User: The target is a bacterial TrkA C-terminal domain-containing protein, possibly just one domain of it.

Target sequence: ERVAADQLQVTISPRSQMHGVEVGELRLPRGASVSLVIRDGHTLVPEARTALRHGDDLVVVTPRKQREATERRLRQVSEVGRLAGWLDD

Starting minibinder, 77 residues: SNLKITVVPNEPADELQASVDTVEALNILIIANVVHSDKIKSPEERKKLIDYVKSKVPKSDDPEVNAEVLKILKKVQ

In silico complex, binder last:
Amino acid sequence: ERVAADQLQVTISPRSQMHGVEVGELRLPRGASVSLVIRDGHTLVPEARTALRHGDDLVVVTPRKQREATERRLRQVSEVGRLAGWLDD
Amino acid sequence: SNLKITVVPNEPADELQASVDTVEALNILIIANVVHSDKIKSPEERKKLIDYVKSKVPKSDDPEVNAEVLKILKKVQ
Repeated sequence: ERVAADQLQVTISPRSQMHGVEVGELRLPRGASVSLVIRDGHTLVPEARTALRHGDDLVVVTPRKQREATERRLRQVSEVGRLAGWLDD
Repeated sequence: SNLKITVVPNEPADELQASVDTVEALNILIIANVVHSDKIKSPEERKKLIDYVKSKVPKSDDPEVNAEVLKILKKVQ
């Protein structure tokens, strides 16, 4: 079955707690993933252990039905770092 | 704000970002579309992405995905 999807461009600011977080630690909703990291004019196809850095541009793909949840998760990790989700309780 | 998130605008017929069967196919289509992006600063990086996308296309069972990727790649050649 075909699924509608959206592309997000995410820029990690110097104040983001996402610096040092690995892509796998983002724990995005099912079907969403970081397709590409753009860093200092170079491109990286990320793996789960790829650490994010300030100044990175992320290309994120998400199922359209999950777009708001994906955005929310990204903002949570940016605010509290790799412990996002543990604080939901 | 400490994170800037921009939803990439879609045309009314946004088939490239829409109808695929697998996450891998979605990733291939998205990366192919990014090849045109002003985020790719150098011909060398663009070629690297084109080569990557070409290496992934033969693994898709979906002929519509394969055709759409080839259409995108023609624009950058």

How does this design sit on the target?

Expert: The structures and binding outcomes here are all computed predictions, not measurements. The binder's first strand pairs with the target strand from Q7 to S13, resting binder L3 and I5 against target V10, L74 and their neighbours. The binder's first helix lies across the target sheet near S35 and V61, and its second reaches target H42, T43 and V45. A binder loop meets the target's N-terminal tail.

User: What does S19H do in the binder's loop?

Expert: It is predicted to be neutral. Serine touches target R2 and hydrogen-bonds to it through the backbone, whereas histidine finds no lasting partner. Binder D62 also loses its salt bridge to that arginine, so these contacts seem dispensable. The parent sequence is unchanged.

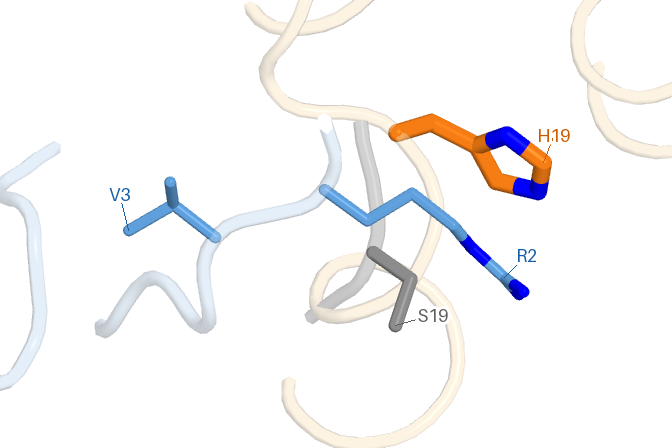
S19H near target R2 and V3, with the old side chain gray, the new one orange and target residues blue. Here and below, any dashes link polar atoms that lie close in one sampled model; a bond that most other predictions lack is treated as absent in the text.

User: What about I30F/K39R/L49Y?

Expert: This variant is expected to reduce affinity and is dropped. In the parent sequence, I30 touches target V61, K39 forms a salt bridge with target D57, and L49 meets target L36 and T43. The larger side chains might crowd these sites, but the variant has no reliable placement, and no single mutation can be blamed.

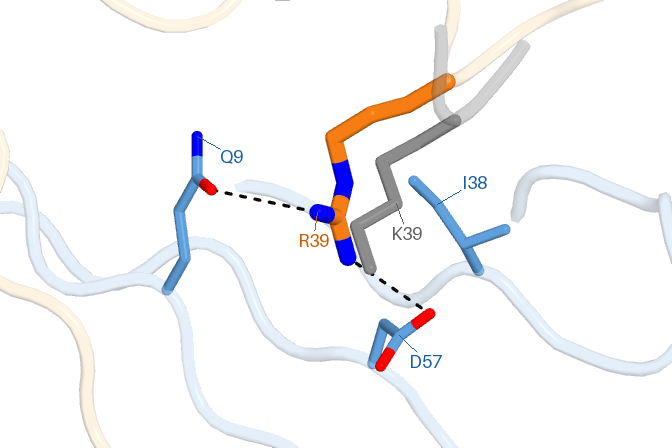
K39R with target Q9, I38 and D57.

User: And N27R, in the first helix?

Expert: Predicted binding is about the same, so asparagine stays. Its hydrogen bond to target S35 gives way to one from arginine to target S33, suggesting that either polar side chain can serve these serines.

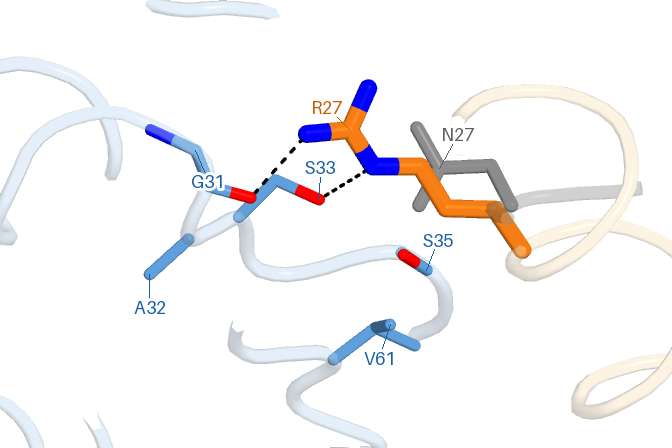
N27R with target S33, S35 and V61.

User: Does K4E matter in the first strand?

Expert: The charge reversal is predicted to be neutral and is not kept. Both residues bond to target T11 backbone to backbone, which probably explains why the side chain makes little difference.

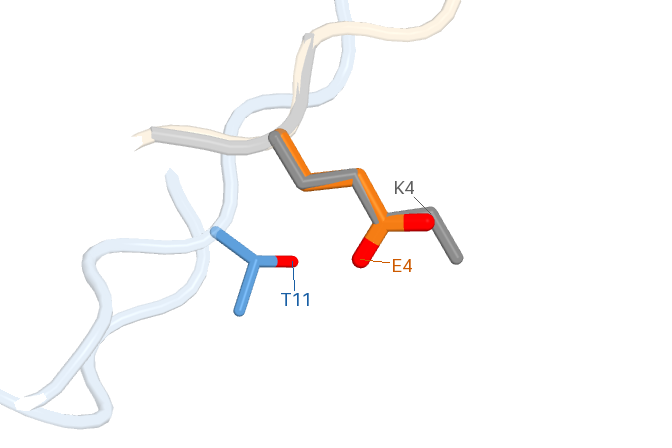
K4E beside target T11.

User: How does D21K fare in the first helix?

Expert: It is expected to enhance affinity and joins the parent sequence. Aspartate only grazes target E1, and lysine has no steady contact. However, binder E15 gains a salt bridge to target R64, and binder L16 a backbone bond to target A5. The effect may be indirect, through a resettling of the neighbouring loop.

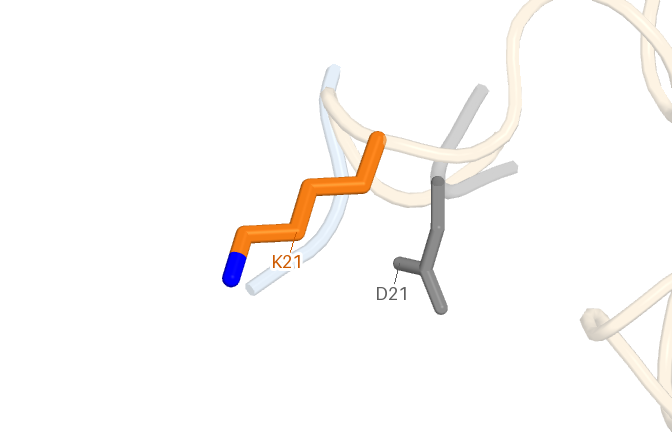
D21K, with the old binder laid onto the new pose and no target residue close enough to draw.

User: What happens with V7F, at the end of the first strand?

Expert: The modelled interaction gets weaker, so valine stays. Phenylalanine keeps the contacts with target L8 and R67 and adds target D6, but binder N2 and L16 lose packing elsewhere. The ring may be too bulky for this site.

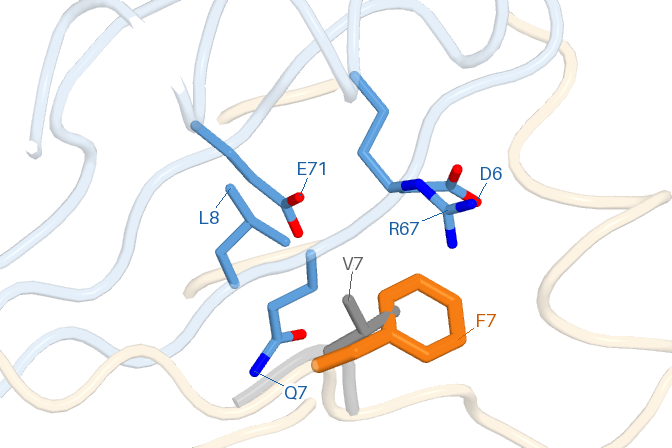
V7F with target D6, L8 and R67.

User: And L26F, in the first helix?

Expert: It is predicted to be deleterious and is discarded. Leucine lies against target A5 and V61, and phenylalanine additionally reaches target D6. Binder E15 and L16 lose their hold while binder S19 and V20 engage the target's tail, so the ring perhaps displaces the loop.

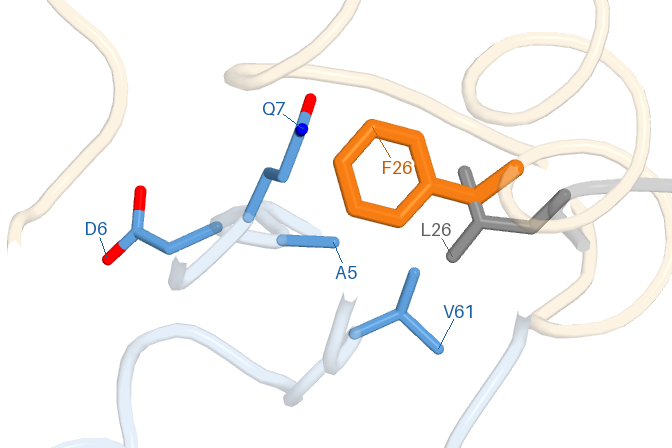
L26F with target A5, D6 and V61.

User: What about V8I, just past the strand?

Expert: This variant is less likely to bind, by the model, and is set aside. Both residues pair with the backbone of target Q7 and touch target Q7 and Q9. Binder E15 and L16 lose their contacts, though nothing local explains why.

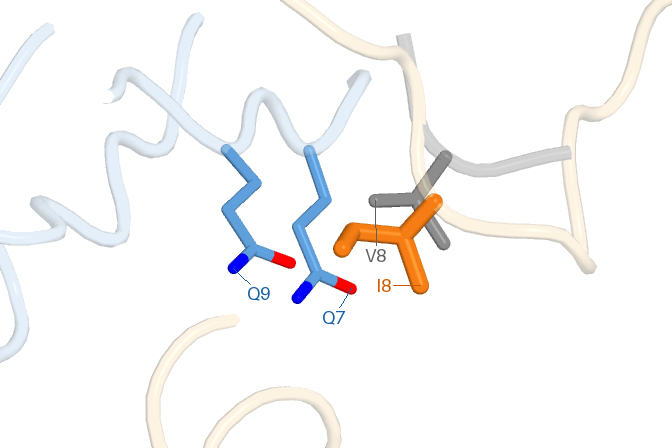
V8I with target Q7 and Q9.

User: What does L3T/K4H/N27L do?

Expert: It is expected to reduce affinity sharply and is dropped. The variant cannot be placed with confidence. Threonine is smaller and more polar than L3, which nestles among target V10, I12, M18 and L74. H4 could still offer its backbone to target T11, but L27 cannot replace asparagine's hydrogen bonds to target S33 and S35. The individual effects are unresolved.

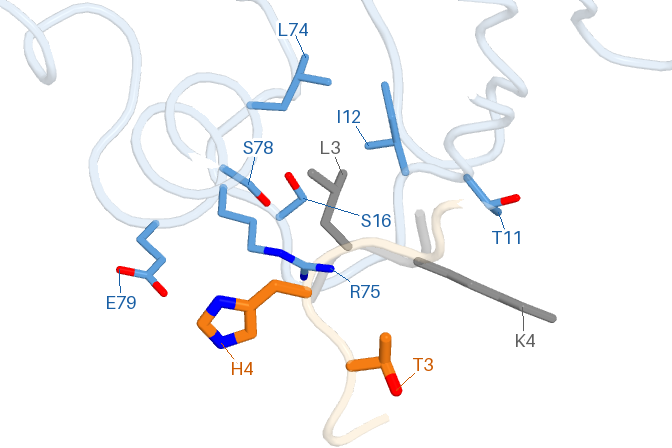
L3T/K4H near target T11, I12 and L74, with the variant laid onto the earlier design's pose.

User: How about E45D, in the second helix?

Expert: Modelled binding weakens, and glutamate stays. It hydrogen-bonds to target H42 and T43, whereas the shorter aspartate holds only H42. The contacts of binder E15 and L16 also disappear, so reach may be just part of the explanation.

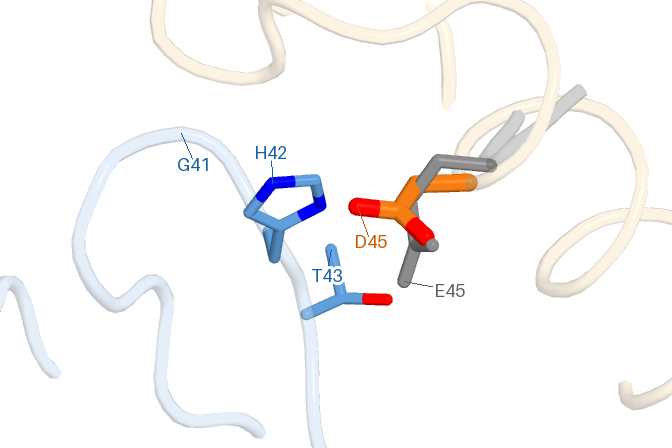
E45D with target G41, H42 and T43.

User: And Y52W, further along that helix?

Expert: It is predicted to be strongly deleterious and is not kept. Both rings rest on target V45, so the local contacts do not explain the loss. Farther away, binder L16 and Q17 let go of the target's N-terminal segment, and binder S19 and V20 take over.

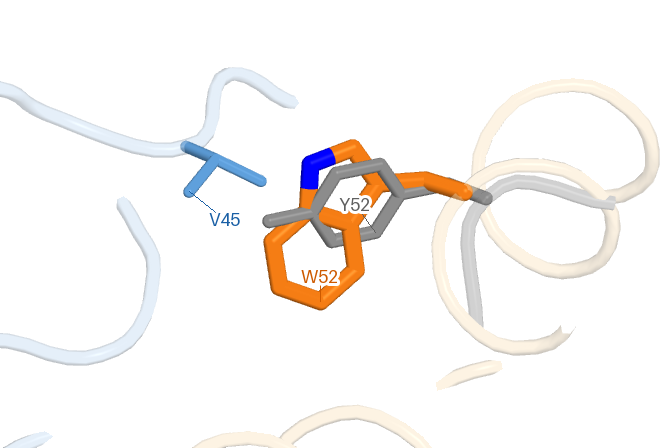
Y52W beside target V45.

User: What comes of L3F/E15S/L49F?

Expert: The variant is far less likely to bind, by the model, and is discarded. No dependable binding arrangement emerges. Rings may overfill the sites of L3, near target L74, and L49, near target L36, while serine cannot reproduce E15's salt bridge to target R64. Any of these could contribute.

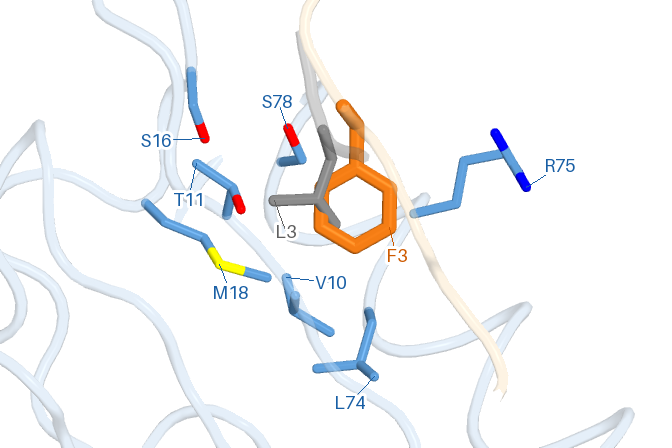
L3F with target V10, M18, L74 and S78.

User: What about Q17R, in the loop?

Expert: Affinity is expected to fall, so glutamine stays. Its backbone bonds to target R2, whereas arginine lies against target R64, where like charges plausibly repel. Binder V7 and L16 also lose contacts.

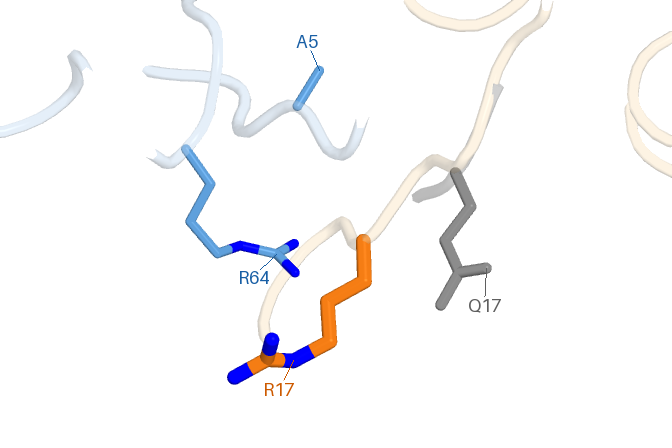
Q17R near target A5 and R64, with the old binder laid onto the new pose.

User: How does S1N/N27K/L49M do?

Expert: The modelled interaction gets much weaker, and the parent sequence stands. S1 only brushes target R75, N27 bonds to the target's serines, and L49 meets target L36 and T43. The variant's position on the target is too uncertain to show what replaces these contacts, or which mutation matters.

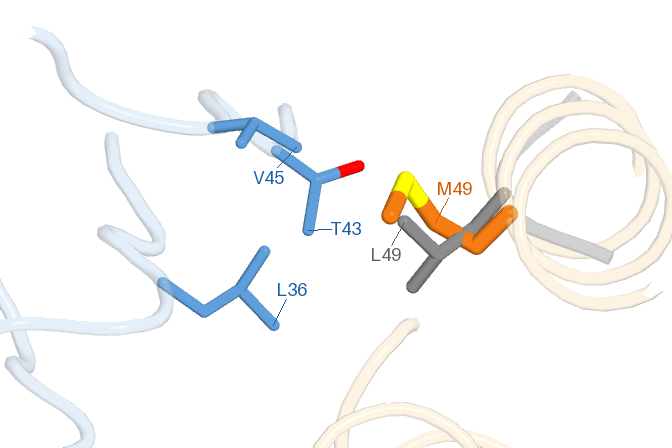
L49M with target L36, T43 and V45.

User: And V23M/I30T/E45D?

Expert: This combination is predicted to be beneficial and becomes the parent sequence. The longer methionine settles against target G31, which valine scarcely reaches. Threonine keeps isoleucine's contacts with target Q7, S35 and V61 but releases target V59. Aspartate holds target T43 without H42, and binder K39 loses its salt bridge. E45D alone is predicted to be deleterious, so the other mutations may outweigh it or alter its setting.

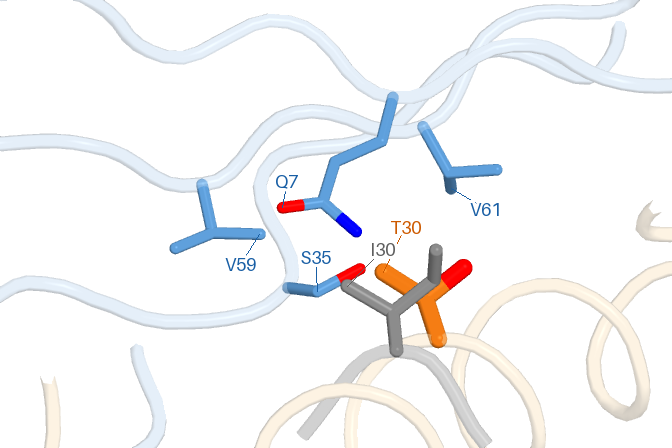
I30T with target Q7, S35, V59 and V61.

User: What does Q17M do in the loop?

Expert: It is expected to reduce affinity greatly and is dropped. The backbone bond here moves from target R2 to target A5, the binder shifts, and binder V7, I31 and L49 lose contacts. As with arginine, replacing glutamine seems to disturb how the loop sits.

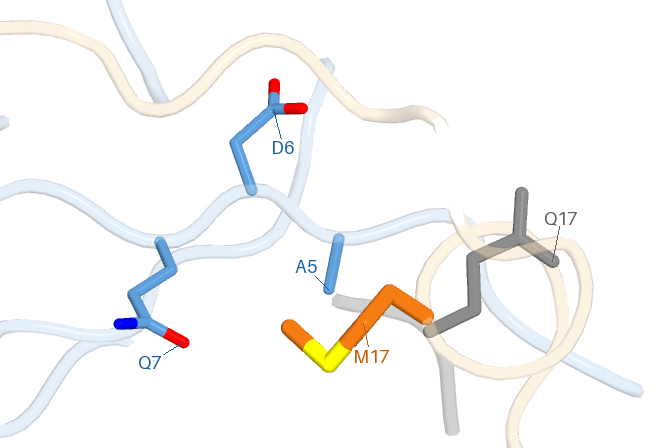
Q17M near target A5, D6 and Q7, with the old binder laid onto the new pose.

User: What about T30A, in the first helix?

Expert: The modelled interaction gets stronger, and alanine is carried forward. It gives up threonine's contacts with target S35 and V61, but its backbone now bonds to target Q7. Binder N33 also bonds to that glutamine, and binder V34 meets target V59. A smaller side chain may let the helix sit closer.

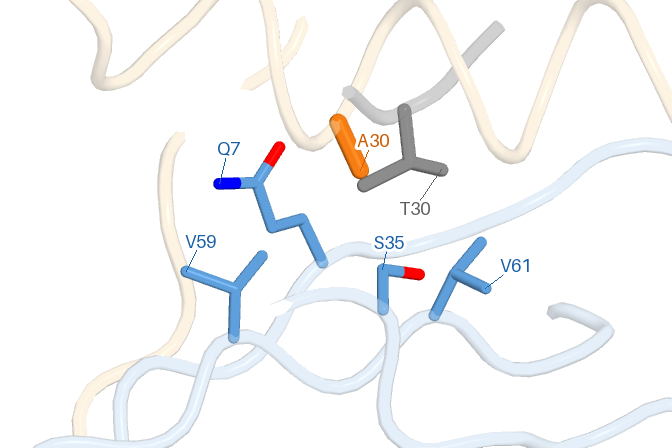
T30A with target Q7, S35, V59 and V61.

User: How does V8I/L26F/A30T fare?

Expert: It is predicted to be strongly deleterious and is set aside. I8 keeps valine's contacts, F26 spreads from target A5 onto D6 and V61, and T30 loses the backbone bond to target Q7. Binder residues 15 to 17 also lose hydrogen bonds to the tail. Each mutation compares poorly in a separate prediction, so all may contribute.

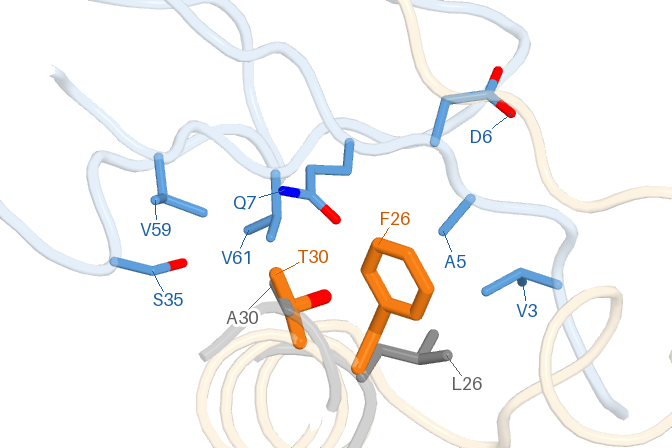
L26F/A30T with target A5, D6, Q7 and V61.

User: And N27F, in the same helix?

Expert: This variant is much less likely to bind, by the model, so asparagine stays. Phenylalanine touches target S35 and V45 but cannot hydrogen-bond to the serine, and binder residues 15 to 17 lose bonds to the tail. Since arginine is tolerated, lost polarity or ring shape seems a likelier cause than size alone.

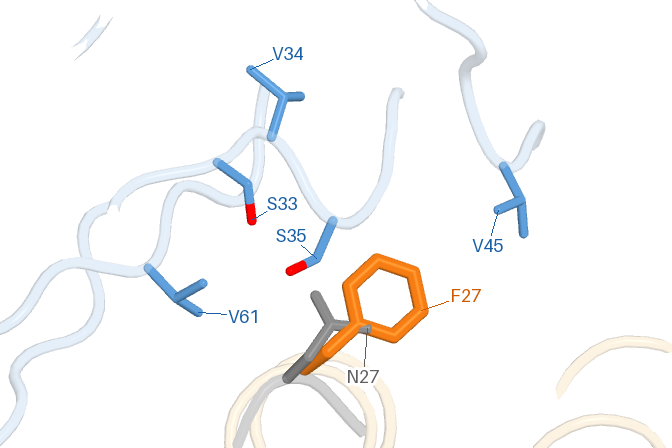
N27F with target S33, S35 and V45.

User: Which design is best overall, and what does this target want?

Expert: The best carries D21K/V23M/I30A/E45D. It is predicted to bind far better than the starting design, with a confidently modelled interface.

Final sequence: SNLKITVVPNEPADELQASVKTMEALNILAIANVVHSDKIKSPEDRKKLIDYVKSKVPKSDDPEVNAEVLKILKKVQ

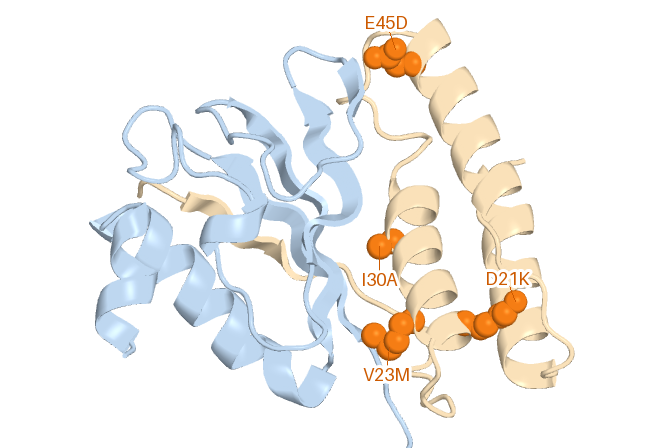
The whole final complex, with the target pale blue, the binder pale orange and side chains that differ from the start as orange spheres.

The predictions favor a binder strand paired along target Q7 to S13, with aliphatic L3 and I5 against the hydrophobic patch around target V10 and L74, and compact valines at binder positions 7 and 8. Binder position 4 works through its backbone and accepts either charge.

In the binder's first helix, they favor leucine at 26, a hydrogen-bonding residue at 27 facing target S35, and a small one at 30 beside target Q7. Lysine at 21 seems to help indirectly, while M23 and D45 have support only in combination. Binder Q17 suits the loop along the target's tail, and binder L49 and Y52 cover target L36 and V45.

The predictions argue against new or larger aromatic rings at binder positions 7, 26, 27 and 52, and against arginine or methionine at 17. Extra bulk can add local contacts while costing others, especially along the target's tail.